Changes to a minibinder against a DUF2059 domain-containing protein from Burkholderiales

Target sequence: MQTRIHFHYLLVLAFIAPAVHAQSTPAKKELVAKILKIQQPGIEAMARGLVEQPAAELMQRAGLALNTRVAADKRDAVGKEIQADVKKYIDDAGPLIQARATRLAPTTIGTLLEEKFTEEELKQVVAIIESPAYNKFQQLGGDMQRVLTEKLIAETRPQIEPKVRAMEVSIAKRLGIPAPEEAAAAAAKPAAKAPAKAASK

Starting binder: NKSVMKFFAKMYDLMSPIKDKFIAALLILYFYALGDDDDEEEELLEEYYEKFKDDAFNSPGGVIYFIIFDILYEIFKRRR

Structure prediction before any mutation:
């Protein structure tokens, strides 16, 4: 299939390509727009998570540095300044990335949906995600997780806690640090790490 | 240390992803374990224990983070 010979093949492929379900139609675009509208909260959450990732990293490092590099009587003031800096960043970047994600969704997620699904399949997806039974099931997700997890924790804690302790002992040995009971005392005053000792004040 | 615990309490409040809330909650617990008997530290820890329990149970995949946190919470609370 050479490019020279493909002139009439291009006409045939163009004609056939509109008949393949990868062809986008006004009906498909409308169905996809409905899906994107329902997915809007998820898209916004993903976008916010992206901008919050460097803030989370910096706050972790800054909080530990507050303990080791800032005098105890200045920690509240410096901490508040850092918190304000992070809040300003999130307040500035959050709406920007959420707006951009909303604007990009039709040409990214939307195009993918138009390419992967037929019009009939998109109708079925919309019918599912709009259905009262599906929405009720989704709203119950937290409750279903909670009722299972509360019982699961209660029944397995006696079996899991010893395994966590065994893992802590093994890790401590490999690192050459105190056993879990000694690690708990070191966490109360971790003499090998300056931050923990300063924090005990 | 109340100051550092309050800093990580603010980190908890500012972060949206349950993973980052988990990390903040662990750091609150860690610095609680380093402190002395203090009613404000105890109240702050209990406040964020309950916040994290609620947030984790209402987040996809958050339950695993709460299981880990709760095990460590019981260990560190007992040793203080």
């Amino acid at each position: 299939m050479q490019t020279r010979i493909h002139f009439h093949y291009l006409l045939v492929l163009a004609f056939i390509a509109p008949a393949v379900h990868a062809q986008s139609t006004p009906a498909k675009k409308e169905l996809v727009a409905k899906i994107l509208k329902i997915q809007q909260p998820g898209i916004e959450a993903m976008a916010r998570g992206l901008v919050e990732q460097p803030a989370a990293e910096l706050m972790q490092r800054a909080g530990l540095a507050l303990n080791t590099r800032v005098a105890a009587d200045k920690r509240d003031a410096v901490g508040k300044e850092i918190q304000a800096d992070v809040k300003k960043y999130i307040d500035d970047a959050g709406p920007l990335i959420q707006a951009r994600a909303t604007r990009l969704a039709p040409t990214t997620i939307g195009t993918l949906l138009e390419e992967k699904f037929t019009e009939e399949e998109l109708k079925q997806v919309v019918a599912i995600i709009e259905s009262p039974a599906y929405n009720k099931f989704q709203q119950l997700g937290g409750d279903m997780q909670r009722v299972l997890t509360e019982k699961l924790i209660a029944e397995t804690r006696p079996q899991i806690e010893p395994k966590v302790r065994a893992m802590e002992v093994s890790i401590a040995k490999r690192l050459g640090i105190p056993a879990p009971e000694e690690a708990a005392a070191a966490a109360a005053k971790p003499a090998a790490k300056a931050p923990a000792k300063a924090a005990s004040k | 240390n109340k100051s550092v615990m309050k800093f990580f309490a603010k980190m908890y409040d500012l972060m949206s992803p349950i993973k980052d809330k988990f990390i903040a909650a662990l750091l609150i617990l860690y610095f609680y374990a380093l402190g002395d008997d203090d009613d404000e530290e105890e109240e702050l820890l209990e406040e964020y224990y309950e916040k994290f329990k609620d947030d984790a149970f209402n987040s996809p995949g958050g339950v695993i983070y709460f299981i880990i946190f709760d095990i460590l919470y019981e260990i560190f609370k007992r040793r203080r």

Every structure and binding outcome described here came from a predictive model, and none was measured.

1. The first mutant, F7W, was predicted to be severely damaging. In the starting design, F7 on the binder's first helix lay among the target's M59, A62, G63, L66, G79, I82 and Q83. Glycine and alanine leave room on a helix surface for a ring, and larger hydrophobic neighbors can form walls around it. With tryptophan, the model could not place the binder reliably, perhaps because the larger ring did not fit.

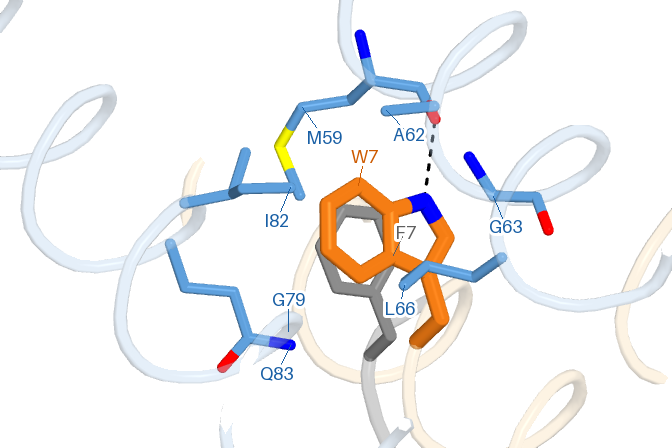
F7W beside target M59, A62, G63, L66, G79, I82 and Q83, with the old side chain gray, the new one orange and target residues blue. Dashes in these pictures mark polar contacts in a single prediction; some don't hold up in repeat predictions, and the text doesn't count them.

2. With M11F/L14Y/A56S, the binder was less likely to bind than the starting design, by the model. On the first helix, F11 kept methionine's contacts with target A56, M59 and Q60, while Y14 stayed against M59, V86 and K87 and added a hydrogen bond to the Q83 backbone. The binder's own A56 had only grazed target Q145, and serine made no lasting contact. The binder's second helix gained a contact through L27 but lost those of D20 and I23. The bulkier rings may have shifted it, though no single change could be blamed.

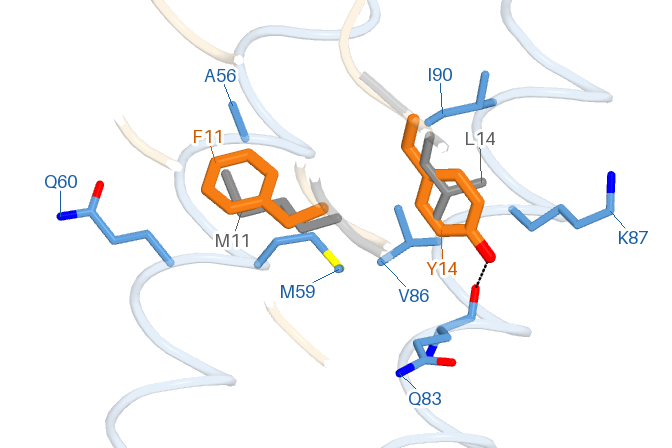
L14Y and M11F with target A56, M59, Q60, Q83, V86, K87 and I90.

3. F7I/F8I/R79S was predicted to do heavy damage. Branched side chains replaced both F7 and its neighbor F8, which had rested against target Q60 and G63. On the fourth helix, serine replaced an arginine that had reached target E181 and A184. No dependable binding mode emerged. Losing the flat rings was a plausible cause, but the changes were not separated.

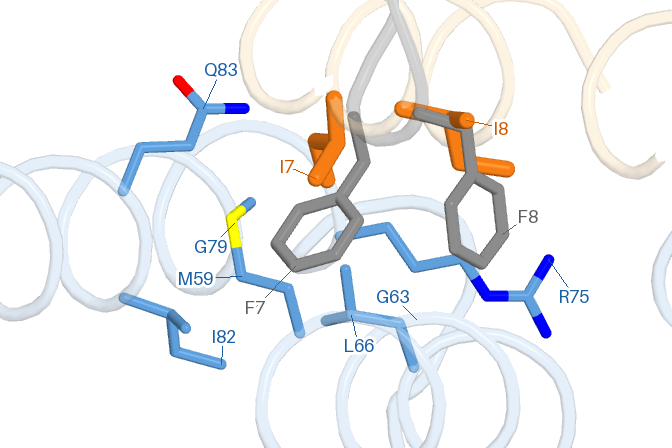
F7I and F8I, laid onto the earlier design's pose, with target M59, G63, L66, R75, G79, I82 and Q83.

4. F57Y/F66W/D70E was predicted to be tolerated, scoring no real advance, so the starting design remained the best design so far. On the third helix, Y57 held on to target R146 and T149 but lost E150. On the fourth, W66 only brushed I153, where phenylalanine had sat firmly, and E70 preserved aspartate's salt bridge to target R157.

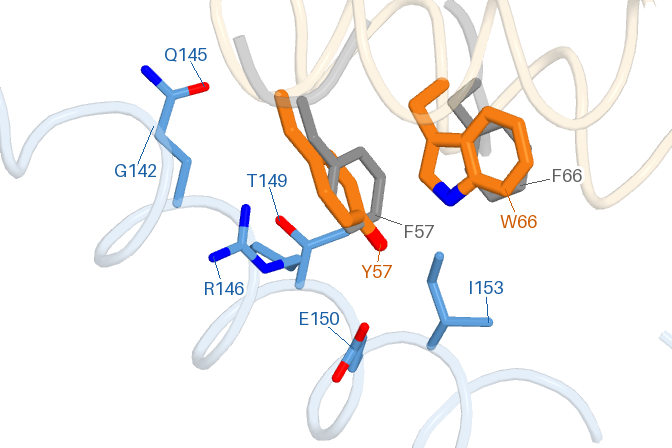
F57Y and F66W with target G142, Q145, R146, T149, E150 and I153.

5. The model predicted K10Y/D20F/R78K to be advantageous, and it became the best design so far. Y10 lay against target Q83, as lysine had. On the second helix, D20 had touched only target A56, whereas F20 also covered E52 and Q53. Trading a negative charge near a glutamate for a broad nonpolar surface may have helped, although the credit belonged to the changes as a group. At the binder's position 78, arginine had skimmed target E161, and lysine sat near the similarly charged R165. Elsewhere, the binder's L14 reached I90 and L27 reached Q60, while M15 left A55.

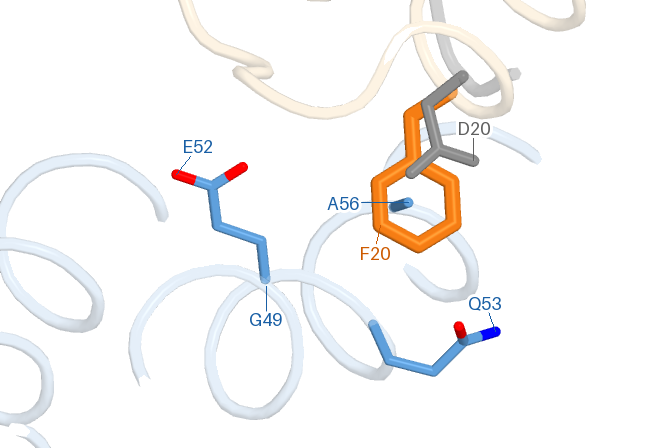
D20F with target G49, E52, Q53 and A56.

6. F8T made the binder less likely to bind, by the model. The ring had covered target Q60 and G63, but threonine only just reached M59. The binder's V4 gained contacts with G63 and L66, and M11 traded A56 for V86, while F7 lost M59. A small polar side chain probably could not cover the surface that the target's glycine left open.

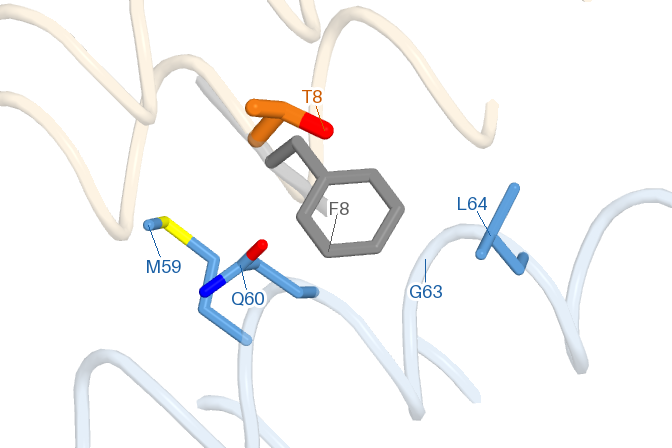
F8T with target M59, Q60, G63 and L64.

7. S3T/A25L was tolerated in the prediction but was not kept. Near the start of the first helix, S3 had touched target R75 and hydrogen-bonded to D76. Threonine touched both without that bond, and a backbone hydrogen bond between the binder's S59 and target Q145 also disappeared. Neither bond therefore seemed essential. The binder's position 25 had no stable contact with either side chain.

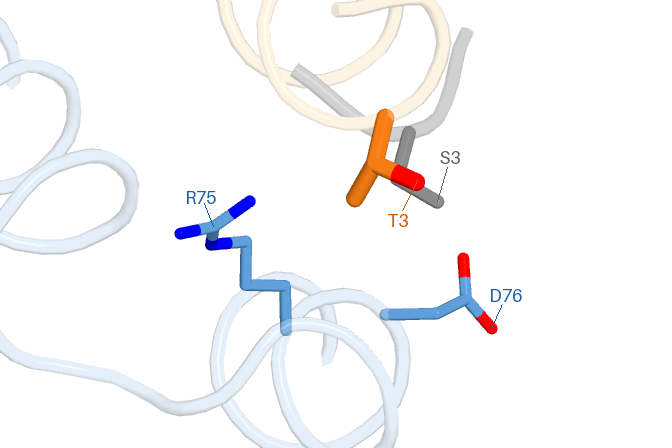
S3T with target R75 and D76.

8. N58E was predicted to be neutral. On the third helix, asparagine had hydrogen-bonded to target R146. Glutamate might have paired with that positive charge, but it found no steady partner. A nearby opposite charge did not guarantee a salt bridge.

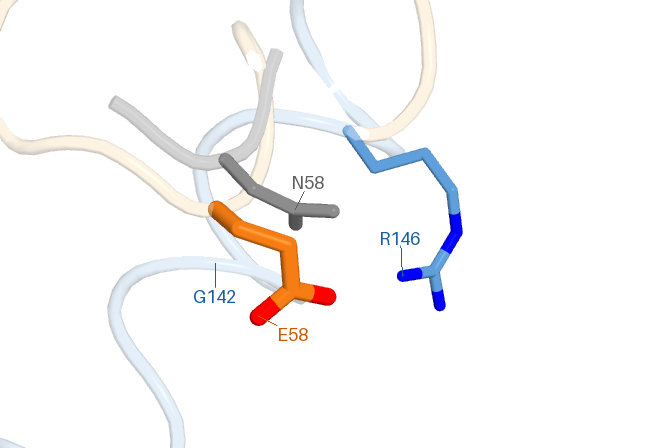
N58E with target G142 and R146.

9. With F7A, the binder was far less likely to bind, by the model, and its position on the target became uncertain. A methyl group presumably left most of the hollow between target M59, L66 and I82 empty. Both enlarging and shrinking this side chain had now carried a heavy predicted cost.

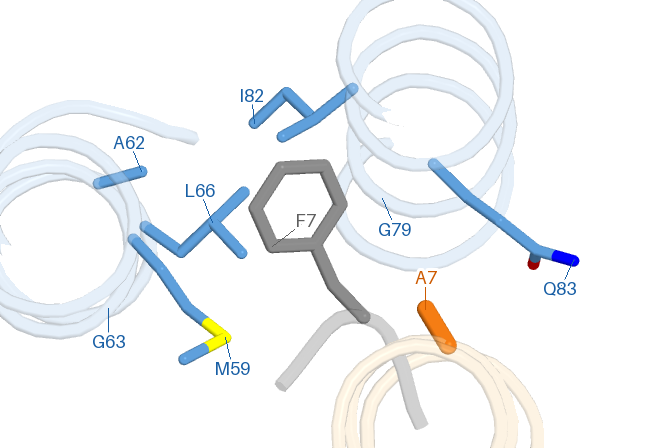
F7A with target M59, A62, G63, L66, G79, I82 and Q83.

10. N1H/L14K/F31Y was predicted to be highly damaging, and no trustworthy complex formed. The binder's N1 had scarcely met target N67, L14 had nestled against V86 and I90, and F31 on the second helix had covered L64 and N67. Putting a charged lysine against hydrophobic residues was the likeliest cause, but the other changes could have contributed.

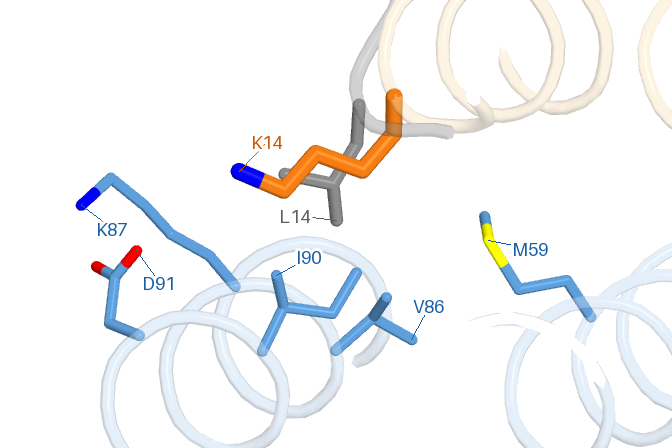
L14K with target M59, V86, K87, I90 and D91.

11. The model predicted that N1L would be tolerated, with no clear gain. At the binder's tip, leucine grazed target N67 just as asparagine had, so its nonpolar surface had little to cover. The backbone hydrogen bond from the binder's S59 to target Q145 was again lost without evident cost.

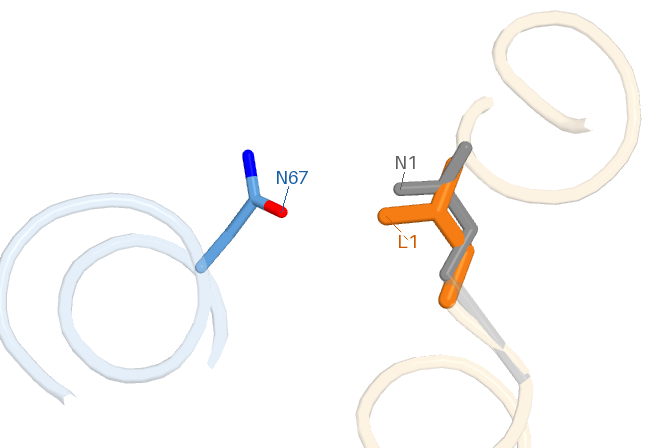
N1L beside target N67.

12. F7H was predicted to be severely damaging, leaving no convincing placement of the binder. Histidine kept a flat ring, but a smaller and more polar one. The site around target M59, L66 and I82 seemed to need phenylalanine's hydrophobic character as well as its shape.

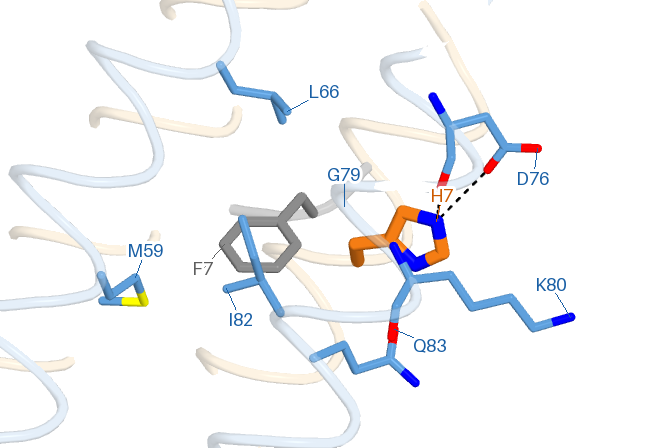
F7H with target M59, L66, D76, G79, K80, I82 and Q83.

13. By the model, S3N was much less likely to bind. Asparagine touched target R75 and D76 but lacked serine's hydrogen bond. The binder's I67 gained T149, and its S59 lost the bond to Q145. Because the tolerated threonine mutant had lost the same bonds, the contacts did not explain this large drop.

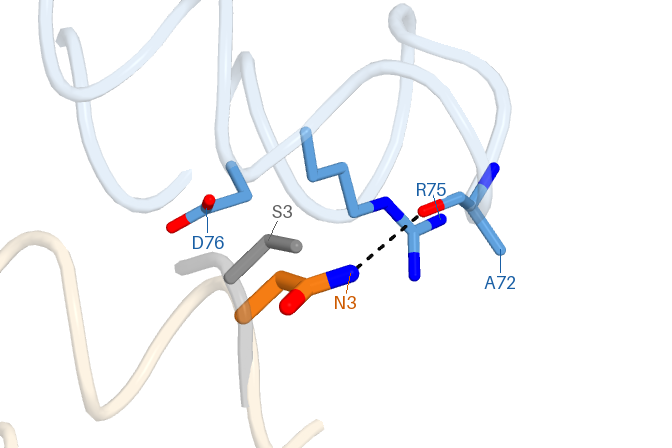
S3N with target A72, R75 and D76.

14. L27F/D70Y was predicted to be advantageous and took over as the best design so far. On the second helix, L27 had touched target Q60, and phenylalanine extended to L64 as well. The binder's D70 no longer had a steady partner in the preceding design, whereas tyrosine settled against target I153. Both rings thus reached hydrophobic surface, which plausibly helped, though neither was tested alone. The binder's F8 also gained M59, and M11 gained I82 and Q83 while leaving A56. Its F57 lost E150, and the S59 bond to Q145 went too.

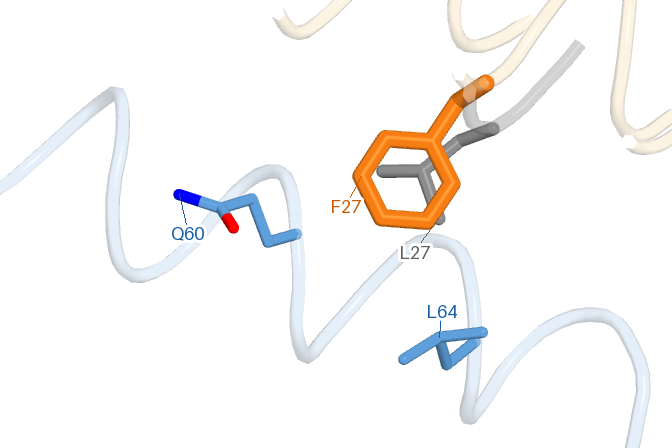
L27F with target Q60 and L64.

15. The P17N mutant was more likely to bind, by the model, and was carried forward as the best design so far. In the loop after the first helix, proline had made only glancing contact with target G49 and E52. Asparagine formed a backbone hydrogen bond to E52. Proline has no backbone NH to donate, so the benefit may have come from supplying one, rather than from the new side chain.

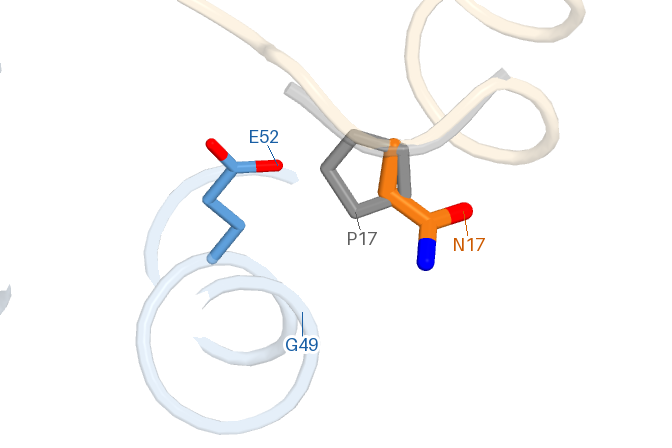
P17N with target G49 and E52.

16. V63Y was tolerated, according to the model, but was not retained. On the fourth helix, tyrosine leaned against target Q145 as valine had, and the binder's F57 picked up G142. There appeared to be room for a ring here, but little to gain from one.

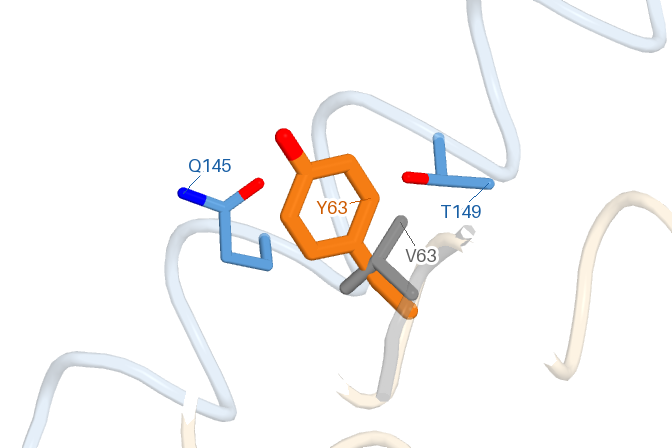
V63Y with target Q145 and T149.

17. F20Y/R79M left predicted binding essentially unchanged. Y20 still covered target E52, Q53 and A56, though it lost G49. The binder's R79 had formed a salt bridge with target E168 and touched P180, and methionine did neither. Either ring seemed acceptable at position 20, and the salt bridge appeared dispensable.

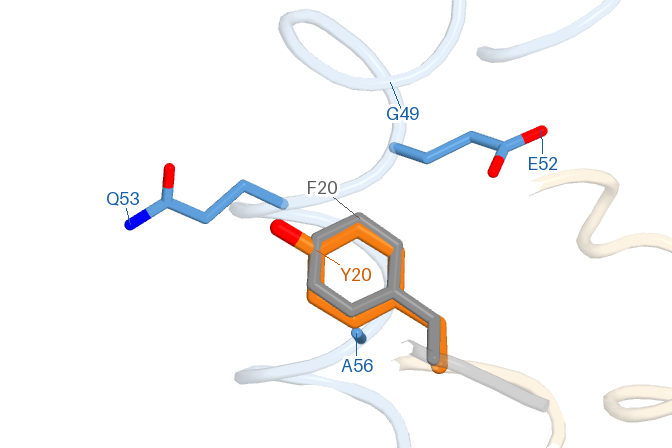
F20Y with target G49, E52, Q53 and A56.

18. V4L/F31L/Y70D was predicted to be damaging. On the first helix, L4 added target L66 to valine's contact with N67. However, L31 lost the ring's hold on L64 and N67, and restoring aspartate at position 70 gave up I153. The binder's F27 also left L64, and S3 left R75. Uncovering these hydrophobic target residues probably outweighed the added contact, though the changes were not tested separately.

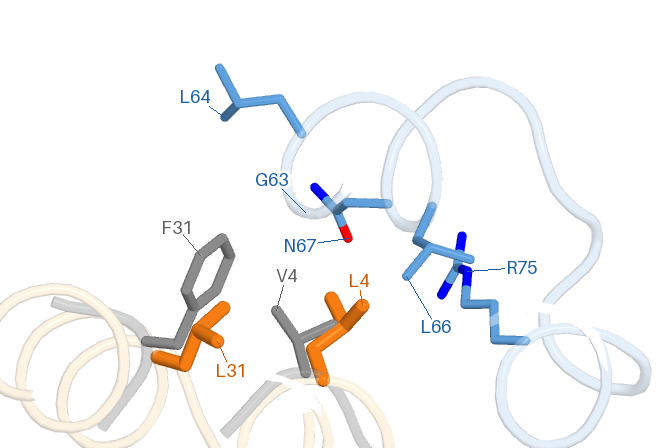
V4L and F31L with target G63, L64, L66, N67 and R75.

The best design overall was mutant 15, which carried K10Y/P17N/D20F/L27F/D70Y/R78K. By the model, it was far more likely to bind than the starting design, and its interface was predicted with confidence.

Final binder: NKSVMKFFAYMYDLMSNIKFKFIAALFILYFYALGDDDDEEEELLEEYYEKFKDDAFNSPGGVIYFIIFYILYEIFKKRR

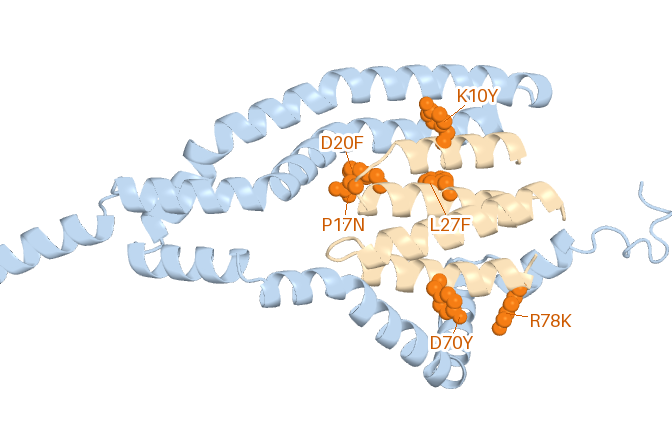
The whole final complex, with the target pale blue, the binder pale orange and side chains that differ from the start shown as orange spheres.

For this target, the predictions favored a hydrophobic first helix built around the binder's F7, seated between target M59, L66 and I82. Beside it, they favored F8 over target G63, with M11 and L14 along V86. They also favored a loop able to hydrogen-bond to target E52, as S16 and N17 did. Evidence from combined changes supported aromatic side chains at binder position 20 near target E52 and A56, at 27 and 31 over L64, and at 70 against I153. Serine or threonine suited position 3.

The predictions argued against every replacement tried for F7, against threonine at binder position 8 and asparagine at 3, and, less certainly, against a charge at 14. Changes at binder positions 1, 58 and 63, and the loss of the R79 salt bridge, made little predicted difference.